Designing a minibinder against a bacterial protein-tyrosine-phosphatase

The target is a protein-tyrosine-phosphatase from the Terrabacteria group, possibly a single domain of it, and the binder is a 66-residue minibinder.

Target sequence: MTQKTKDKVNILFVCHGNICRSPMAEFVMKHLVREAGLANHIRVASKALHTDEIGSDTHHGTRAVLDAHTIPYEKRSAALMTRADYDTYDIIIGMDEENMRDLARLTGGDPKGKVHRLLSYIGENRDVADPWYTGNFDVTYRDVDAGCRALLAELGKS

Starting binder: QTFIEAFKDFFLREYRRKGIKLTEQAVDNQVHNLKDMGKKKGVKVTDEDLKKFREDLLKEMKRMNQ

Backbone model:
Amino acid sequence: MTQKTKDKVNILFVCHGNICRSPMAEFVMKHLVREAGLANHIRVASKALHTDEIGSDTHHGTRAVLDAHTIPYEKRSAALMTRADYDTYDIIIGMDEENMRDLARLTGGDPKGKVHRLLSYIGENRDVADPWYTGNFDVTYRDVDAGCRALLAELGKS
Amino acid sequence: QTFIEAFKDFFLREYRRKGIKLTEQAVDNQVHNLKDMGKKKGVKVTDEDLKKFREDLLKEMKRMNQ
């Protein structure tokens, strides 16, 4: 029996409500993956850690910044991350320390070592700012783009 | 306590907890967020409600900046 090799990597971005930061990361990463010719090998999704926005589409501020950078996106609905998602995804990425604490709680301490904070991929110990509070979607986009590019580069090392 | 008052109180508590200065950009974003959340919750938020909400937050912003 030949050993089965994994031909896809499943990536899940999460944030509090799944309307600002994690959909932004999802669409940015999907775009980068397509531009790199890796769409058949890397799958990307996003989900919420809390129920506040379940069913809501992507925040207008996130859509505006994606438009400004000519990044395609589509209608989607905020959806809650479940324990089953921990089994489904290979890499799970939070935006800030509150997300990391929520993920630790949901995943029982991340026993498989799947959980990372986005900006760790650029070697930085800091949060992606929540534009729901700041109103500054441009600053958040810069960090999301930098983190996603570094993540893609890391995945390309295999 | 009304929906709008609850939303305002929550936002101001979280903003203070996070230690970020409230800016006009953040205030205007919260006017949009209130309208969106009102629609989602089935709560009528009138243009007069939005104007008052904005004025209250701008007043709070000025107090925070002193």
């Amino acid at each position: 029996m030949t050993q089965k090799t994994k031909d896809k990597v499943n990536i899940l971005f999460v944030c509090h409500g799944n309307i600002c930061r994690s959909p932004m990361a999802e669409f940015v990463m999907k775009h980068l993956v397509r531009e790199a010719g890796l769409a058949n090998h890397i799958r990307v999704a996003s989900k919420a850690l809390h129920t506040d926005e379940i069913g809501s589409d992507t925040h207008h501020g996130t859509r505006a910044v994606l438009d400004a950078h000519t990044i395609p996106y589509e209608k989607r609905s905020a959806a809650l991350m479940t324990r089953a998602d921990y089994d489904t995804y290979d890499i799970i990425i939070g935006m800030d320390e509150e997300n990391m604490r929520d993920l630790a709680r949901l995943t029982g301490g991340d026993p498989k070592g799947k959980v990372h904070r986005l900006l760790s991929y650029i070697g930085e110990n800091r949060d992606v700012a929540d534009p729901w509070y700041t109103g500054n979607f441009d600053v958040t986009y810069r960090d999301v783009d930098a983190g996603c590019r570094a993540l893609l580069a890391e995945l390309g090392k295999s | 306590q009304t929906f709008i008052e609850a939303f305002k109180d929550f936002f101001l508590r979280e903003y203070r907890r996070k230690g970020i200065k409230l800016t006009e950009q953040a205030v205007d974003n919260q006017v949009h967020n209130l309208k969106d959340m009102g629609k989602k919750k089935g709560v009528k938020v009138t243009d007069e409600d939005l104007k008052k909400f904005r004025e209250d937050l701008l007043k709070e912003m000025k107090r925070m900046n002193q």

The site on the target comprises the stretch from P131 to F137, which includes the aromatics W132 and Y133, along with H59, H60, E98 and an acidic loop carrying D52, E53, I54 and S56. At the start, the binder's helix 1 lies against the two aromatics, while its helix 2 hydrogen-bonds to the nearby target backbone and reaches the histidines. Every structure here is a computed model and every outcome a prediction drawn from it, with nothing measured.

1. The first change is K40E, at a helix 2 lysine that only grazes the target's D52, E53, I54 and S56. It is predicted to be severely damaging. The glutamate hydrogen-bonds to S56 but sits close to E53, and repulsion between the like charges probably outweighs that bond.

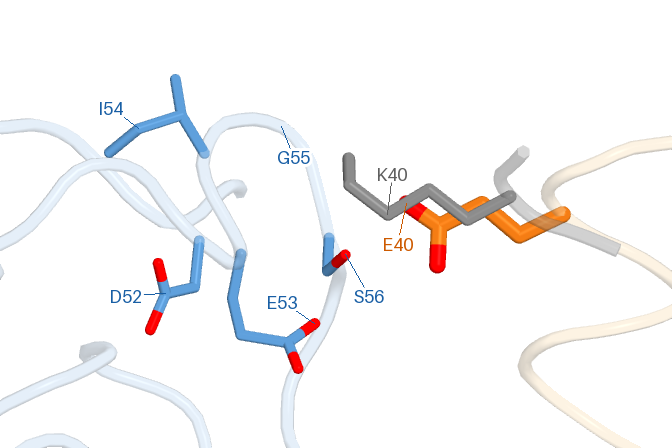
K40E beside target residues D52 to S56, with the old side chain gray, the new one orange and the target's residues blue. Each close-up shows one of several predicted models, with close polar atoms joined by dashes; the description keeps to bonds found in a majority of the models.

2. K18W replaces a helix 1 lysine that rests against the target's Y133. The calculation strongly disfavors it, and the binder can no longer be placed reliably. A lysine can lay its slender chain along a ring while leaving its charge exposed, which a bulky, neutral indole may be unable to mimic.

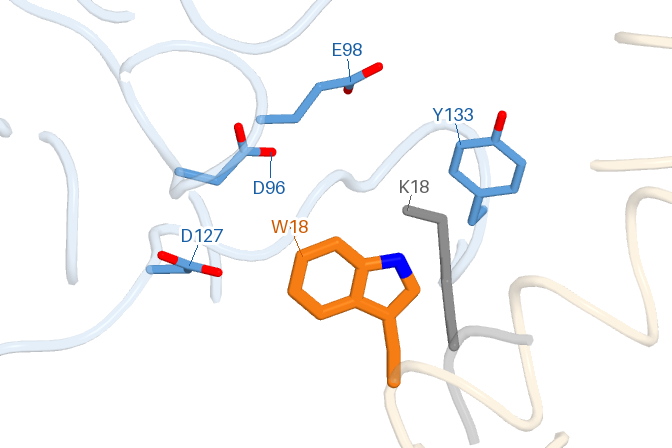
K18W with target residues D96, E98, D127 and Y133.

3. Q30N shortens a helix 2 glutamine that lies against the target's W132 and hydrogen-bonds to its backbone. This variant comes out far behind in the prediction, with no dependable binding geometry. The amide survives, so the likely problem is reach: asparagine is one methylene shorter.

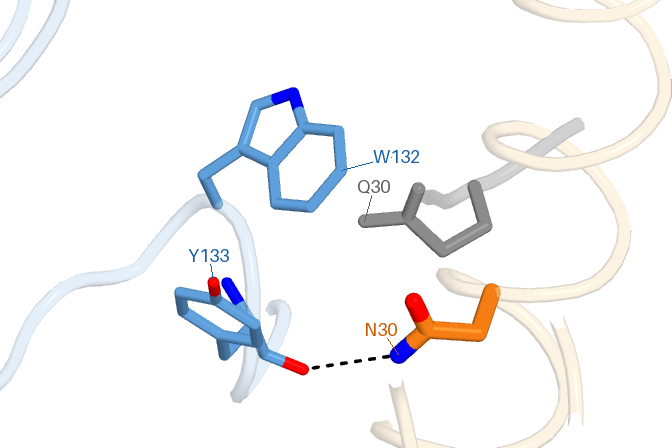
Q30N with target residues W132 and Y133.

4. K18F puts a phenyl ring in place of the lysine beside the target's Y133. It is predicted to be highly damaging, and the binder's position becomes uncertain. Since both aromatics fail here, the lysine's flexibility or charge seems more useful than a chance to stack rings.

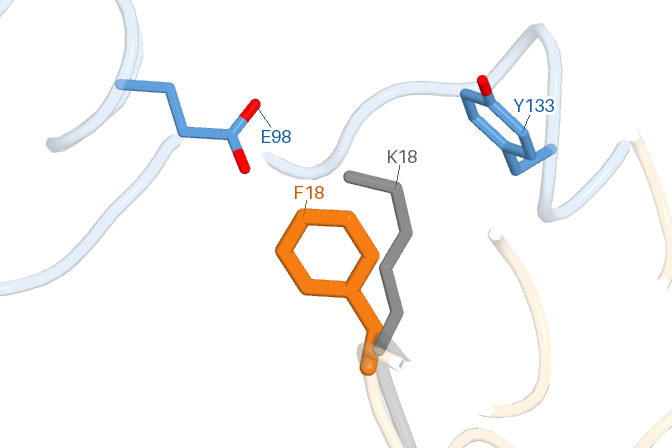
K18F, laid onto the earlier design's pose, with target residues E98 and Y133.

5. F7L and R17L come together in helix 1, where F7 contacts the target's W132 and R17 has no lasting target partner. The pair is heavily disfavored by the calculation. Neither leucine keeps a steady contact, and the binder's F11 shifts from Y133 to W132. That suggests F11 is filling a gap left by F7, although R17L may share the blame.

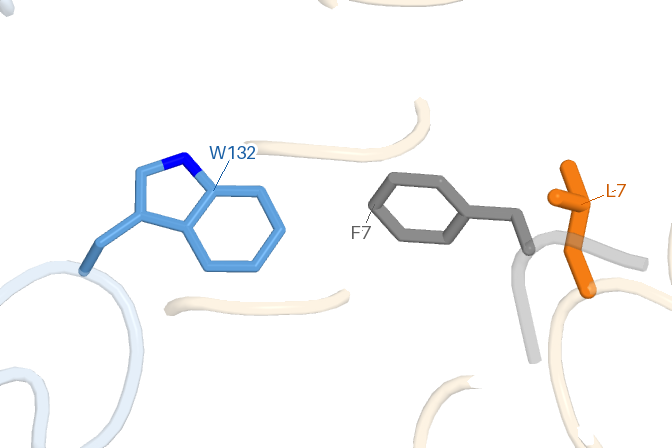
F7L with the target's W132.

6. This trial combines K18E with N29I. K18 leans on the target's Y133, while N29, in helix 2, touches G135 and hydrogen-bonds to the backbone of P131 and W132. The prediction puts the variant far behind and yields no trustworthy arrangement of the complex. Either the charge reversal or the branched hydrocarbon facing polar backbone could be responsible.

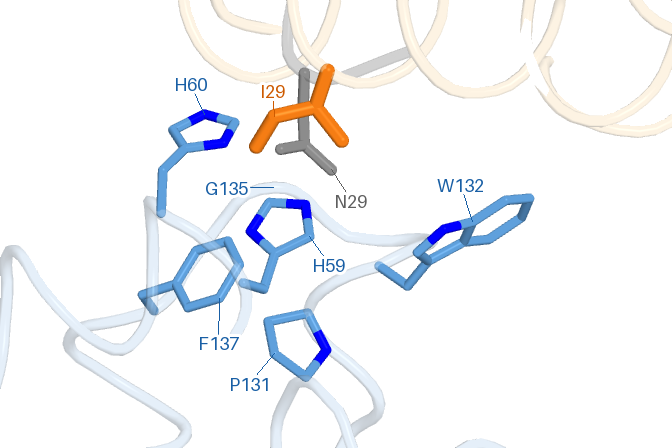
N29I with target residues H59, H60, P131, W132, G135 and F137.

7. E14K reverses the charge of a helix 1 glutamate lying against the target's Y133. It is predicted to be very damaging. The lysine still meets Y133, so the contacts do not explain the loss. One possibility is that it crowds positive charge beside the binder's own R17 and K18.

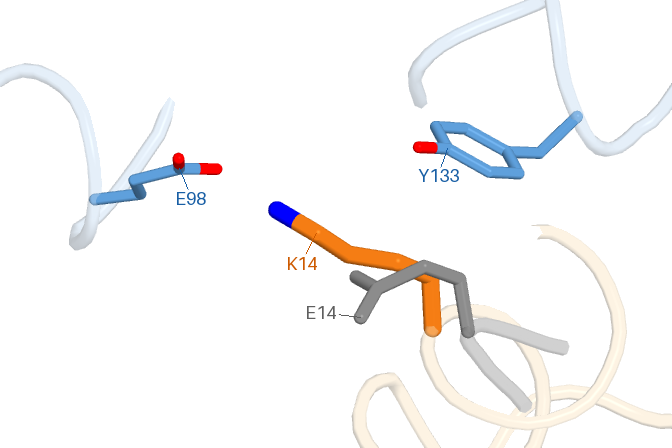
E14K with target residues E98 and Y133.

8. F11Y adds a hydroxyl to a helix 1 ring that touches the target's Y133, and Q30M replaces the glutamine bonded to the backbone of W132. The calculation strongly disfavors the combination, leaving the binding mode unresolved. Methionine cannot reproduce the amide's hydrogen bonding, a plausible cause, but the added hydroxyl is not tested separately.

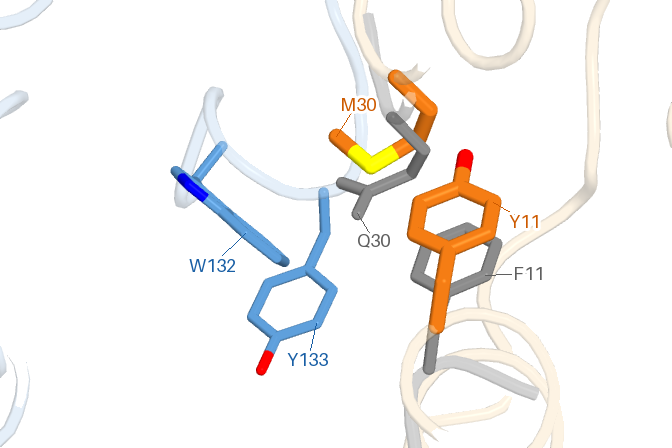
Q30M and F11Y with target residues W132 and Y133.

9. Q25M alters a helix 2 glutamine that touches the target's G135 and N136 and hydrogen-bonds to the G135 backbone. It is predicted to be advantageous, and this variant replaces the starting design as the running best. Methionine gives up the bond but keeps the packing, and the binder's K40 gains a hydrogen bond to the backbone of E53. Covering this surface may matter more than bonding to it.

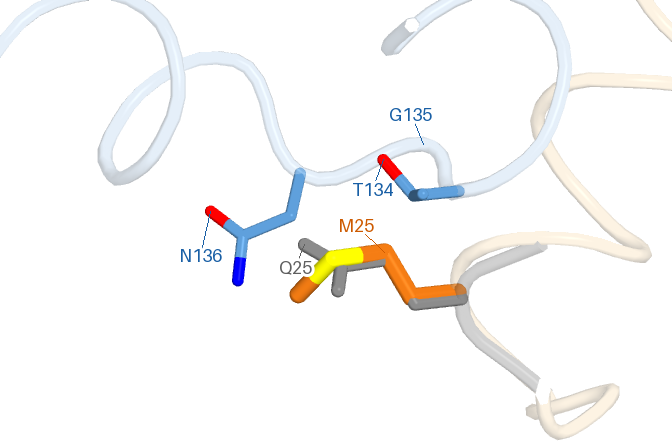
Q25M with target residues T134, G135 and N136.

10. Y15F is paired with Q30S. In the running best, Y15 of helix 1 lies against the target's Y133 and Q30 against W132, each hydrogen-bonding to its partner's backbone. The variant comes out far behind in the prediction. F15 keeps only the packing, S30 has no stable contact, and K40 loses its bond to E53. Serine being too short would fit trial 3, though the two changes cannot be separated.

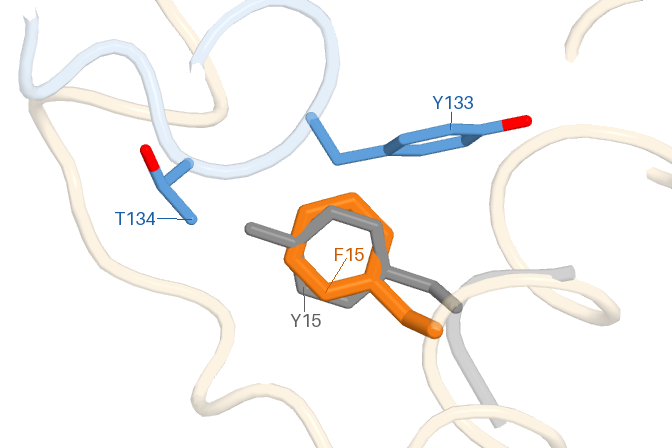
Y15F with target residues Y133 and T134.

11. N29T and M37K both fall in helix 2. N29 touches the target's G135 and bonds to the backbone of P131 and W132, while M37 just brushes E53. The calculation favors the pair, and both are carried forward with Q25M. K37 forms a salt bridge with E53, T29 keeps only the G135 contact, and the binder's Y15 largely lets go of Y133. The charge pairing plausibly pays for the lost bonds, but neither change is tested alone.

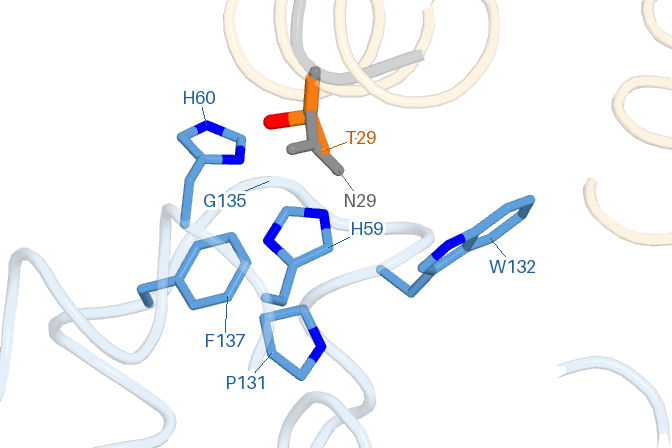
N29T with target residues H59, H60, P131, W132, G135 and F137.

12. K37Y and K40Y replace the lysines facing the target's acidic loop, where K37 pairs with E53 and K40 hydrogen-bonds to S56 and the backbone of E53 and I54. Together they are predicted to be damaging. Y37 hardly reaches the loop, while Y40 lies against D52 and E53 and bonds to the backbone of D52 and I54. These contacts apparently do not make up for the lost positive charge.

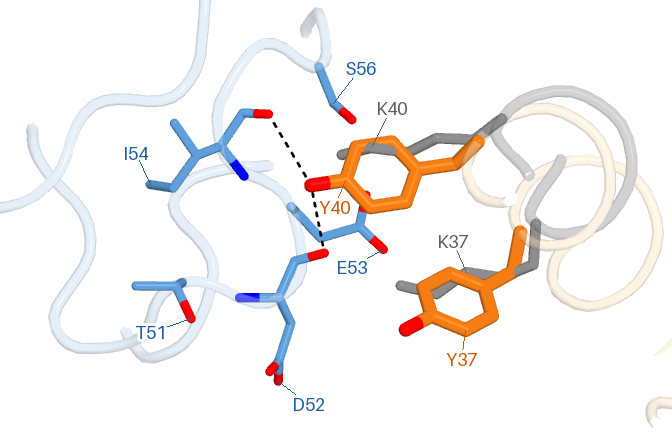
K40Y and K37Y with target residues D52, E53, I54 and S56.

13. Next come N33M and K40Y. N33, in helix 2, rests on the target's W132 and hydrogen-bonds to its backbone and to H59, while K40 holds the acidic loop. The calculation disfavors this variant by a wide margin and cannot settle where it binds. K40Y also appears in the milder loss of trial 12, which casts suspicion on N33M without isolating it.

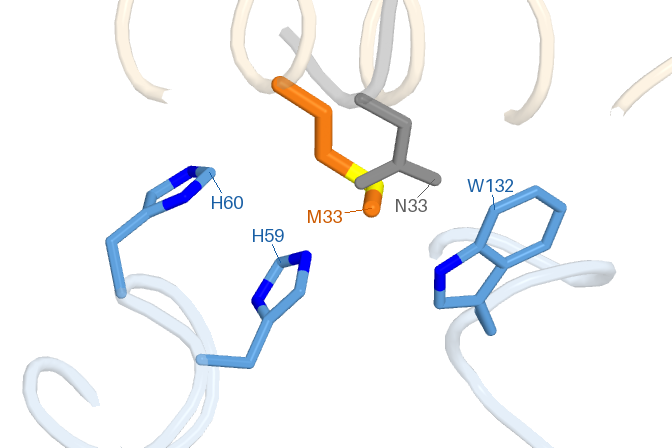
N33M with target residues H59, H60 and W132.

14. H32S and K40N shorten two helix 2 side chains. H32 touches and hydrogen-bonds to the target's H60, and K40 bonds to E53, I54 and S56. The result comes out behind in the prediction. S32 retains a bond to H60 and the binder's Y15 returns to Y133, but N40 only skims the loop. Lost reach and charge at 40, or lost packing at 32, could account for it.

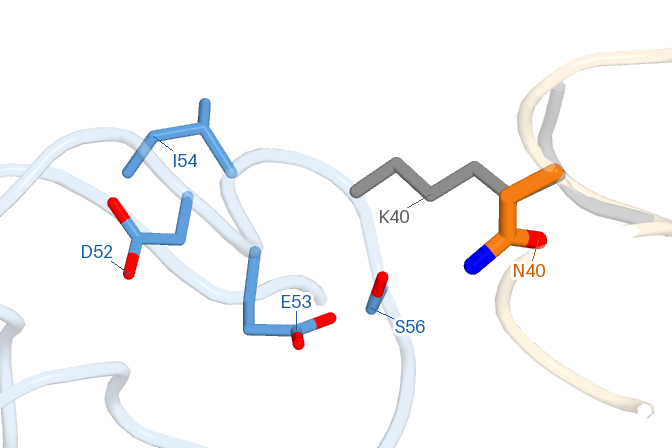
K40N with target residues D52, E53, I54 and S56.

15. F7W enlarges the ring against the target's W132, and K37L removes the lysine paired with E53. The combination is predicted to be damaging. W7 still meets W132, but L37 finds no steady partner. Elsewhere in the binder, F11 leaves Y133 as Y15 regains it, and the bonds from H32 to H60 and from K40 to E53 disappear. The missing salt bridge and a shift around the larger ring may both contribute.

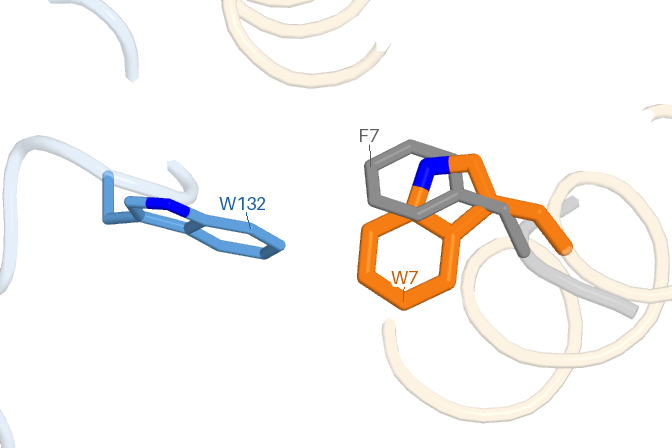
F7W with the target's W132.

16. M25Y and A26K change neighbors in helix 2, where M25 covers the target's G135 and N136 and A26 sits against T134. The prediction leaves this variant far behind, without a reliable placement. The helix may run too close to the target here to accept a rigid ring at 25 or a long chain at 26.

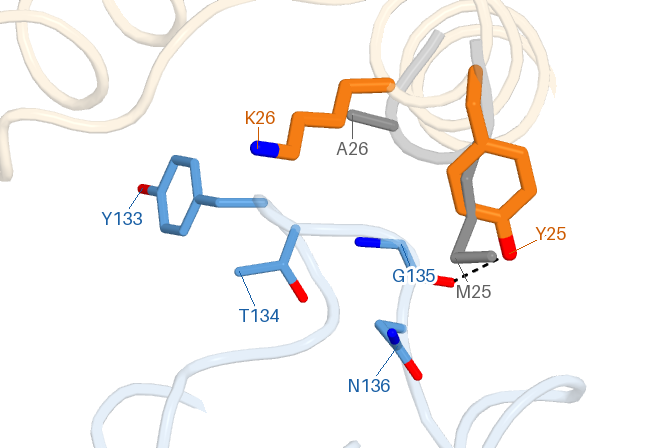
M25Y and A26K with target residues Y133 to N136.

17. H32K replaces the histidine that rests against the target's H60 and hydrogen-bonds to it. The calculation disfavors the change. Lysine keeps the packing but loses the hydrogen bond, which is the simplest explanation in this background.

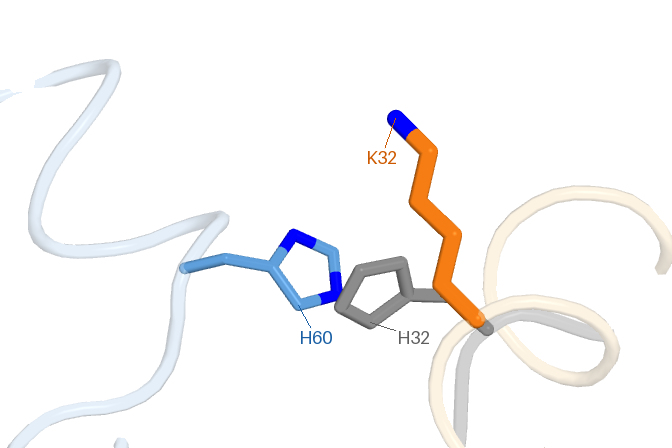
H32K with the target's H60.

18. Y15V is combined with H32K. Y15 by now makes only glancing contact with the target's Y133, while H32 touches and bonds to H60. The pair comes out ahead in the prediction, and both changes join the running best. V15 remains marginal to Y133, and K32 lies against H60. Since H32K alone is disfavored, the gain appears to depend on Y15V, by itself or together with the lysine. The contacts do not show why.

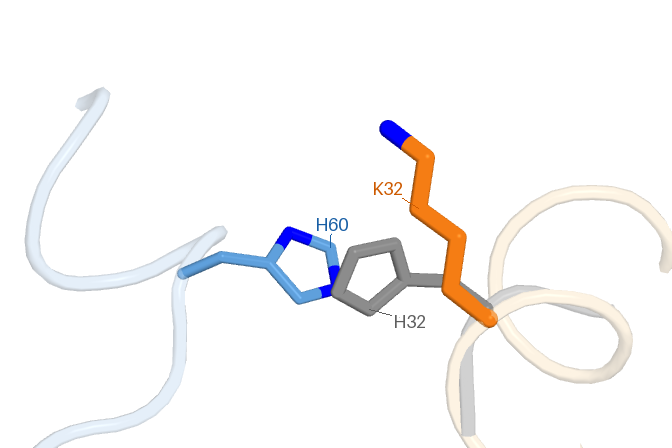
H32K with the target's H60.

19. K32A trims the lysine lying against the target's H60 to a methyl group. It is predicted to be tolerated, coming out about level, and the running best keeps K32. Alanine scarcely reaches H60, so this packing seems to contribute little in the present background.

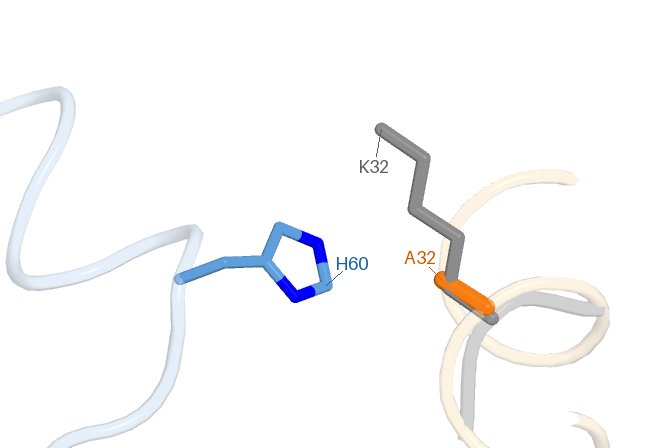
K32A with the target's H60.

The overall best is the design from trial 18, which carries Y15V, Q25M, N29T, H32K and M37K. It comes out far ahead of the start in the prediction, with a confidently modeled interface.

Final binder: QTFIEAFKDFFLREVRRKGIKLTEMAVDTQVKNLKDKGKKKGVKVTDEDLKKFREDLLKEMKRMNQ

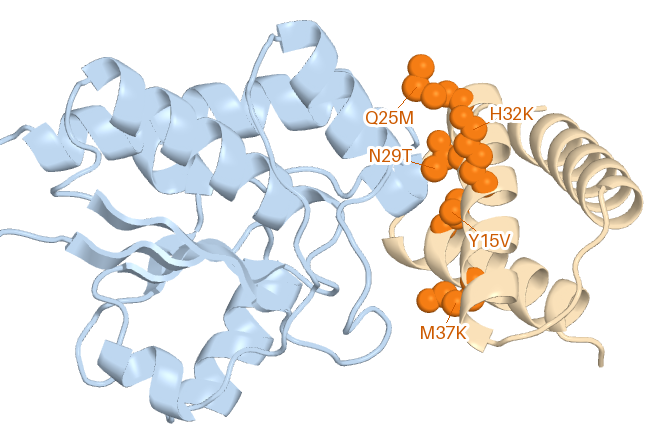
The whole final complex, with the target pale blue, the binder pale orange and the side chains that differ from the start as orange spheres.

The predictions favor a binder that surrounds the target's W132 and Y133. Binder F7 meets W132, while F11, E14, K18 and the loop residue I20 gather around Y133. In the final model K18 also forms a salt bridge with the target's E98, which may be why lysine suits that position. On helix 2, the favored residues are the amides Q30 and N33, which hydrogen-bond to the W132 backbone, with N33 also bonding to H59. Length appears to matter at 30, where even asparagine is strongly disfavored.

Along the target's T134 to N136, the calculation favors methionine at binder position 25, with a small alanine at 26 and threonine at 29 in the best design. Facing the acidic loop it favors long, positive side chains: K37 pairs with E53, and K40 bonds to S56 and the I54 backbone. There is more freedom at 15, where valine serves alongside K32, and at 32, which tolerates alanine once V15 is present.

The predictions argue most directly against an acid at 40, lysine at 14, aromatics at 18 and a shorter side chain at 30. On the less certain evidence of paired changes, they also discourage replacing F7 or N33, adding bulk at 25 and 26, and removing the positive charges at 37 and 40.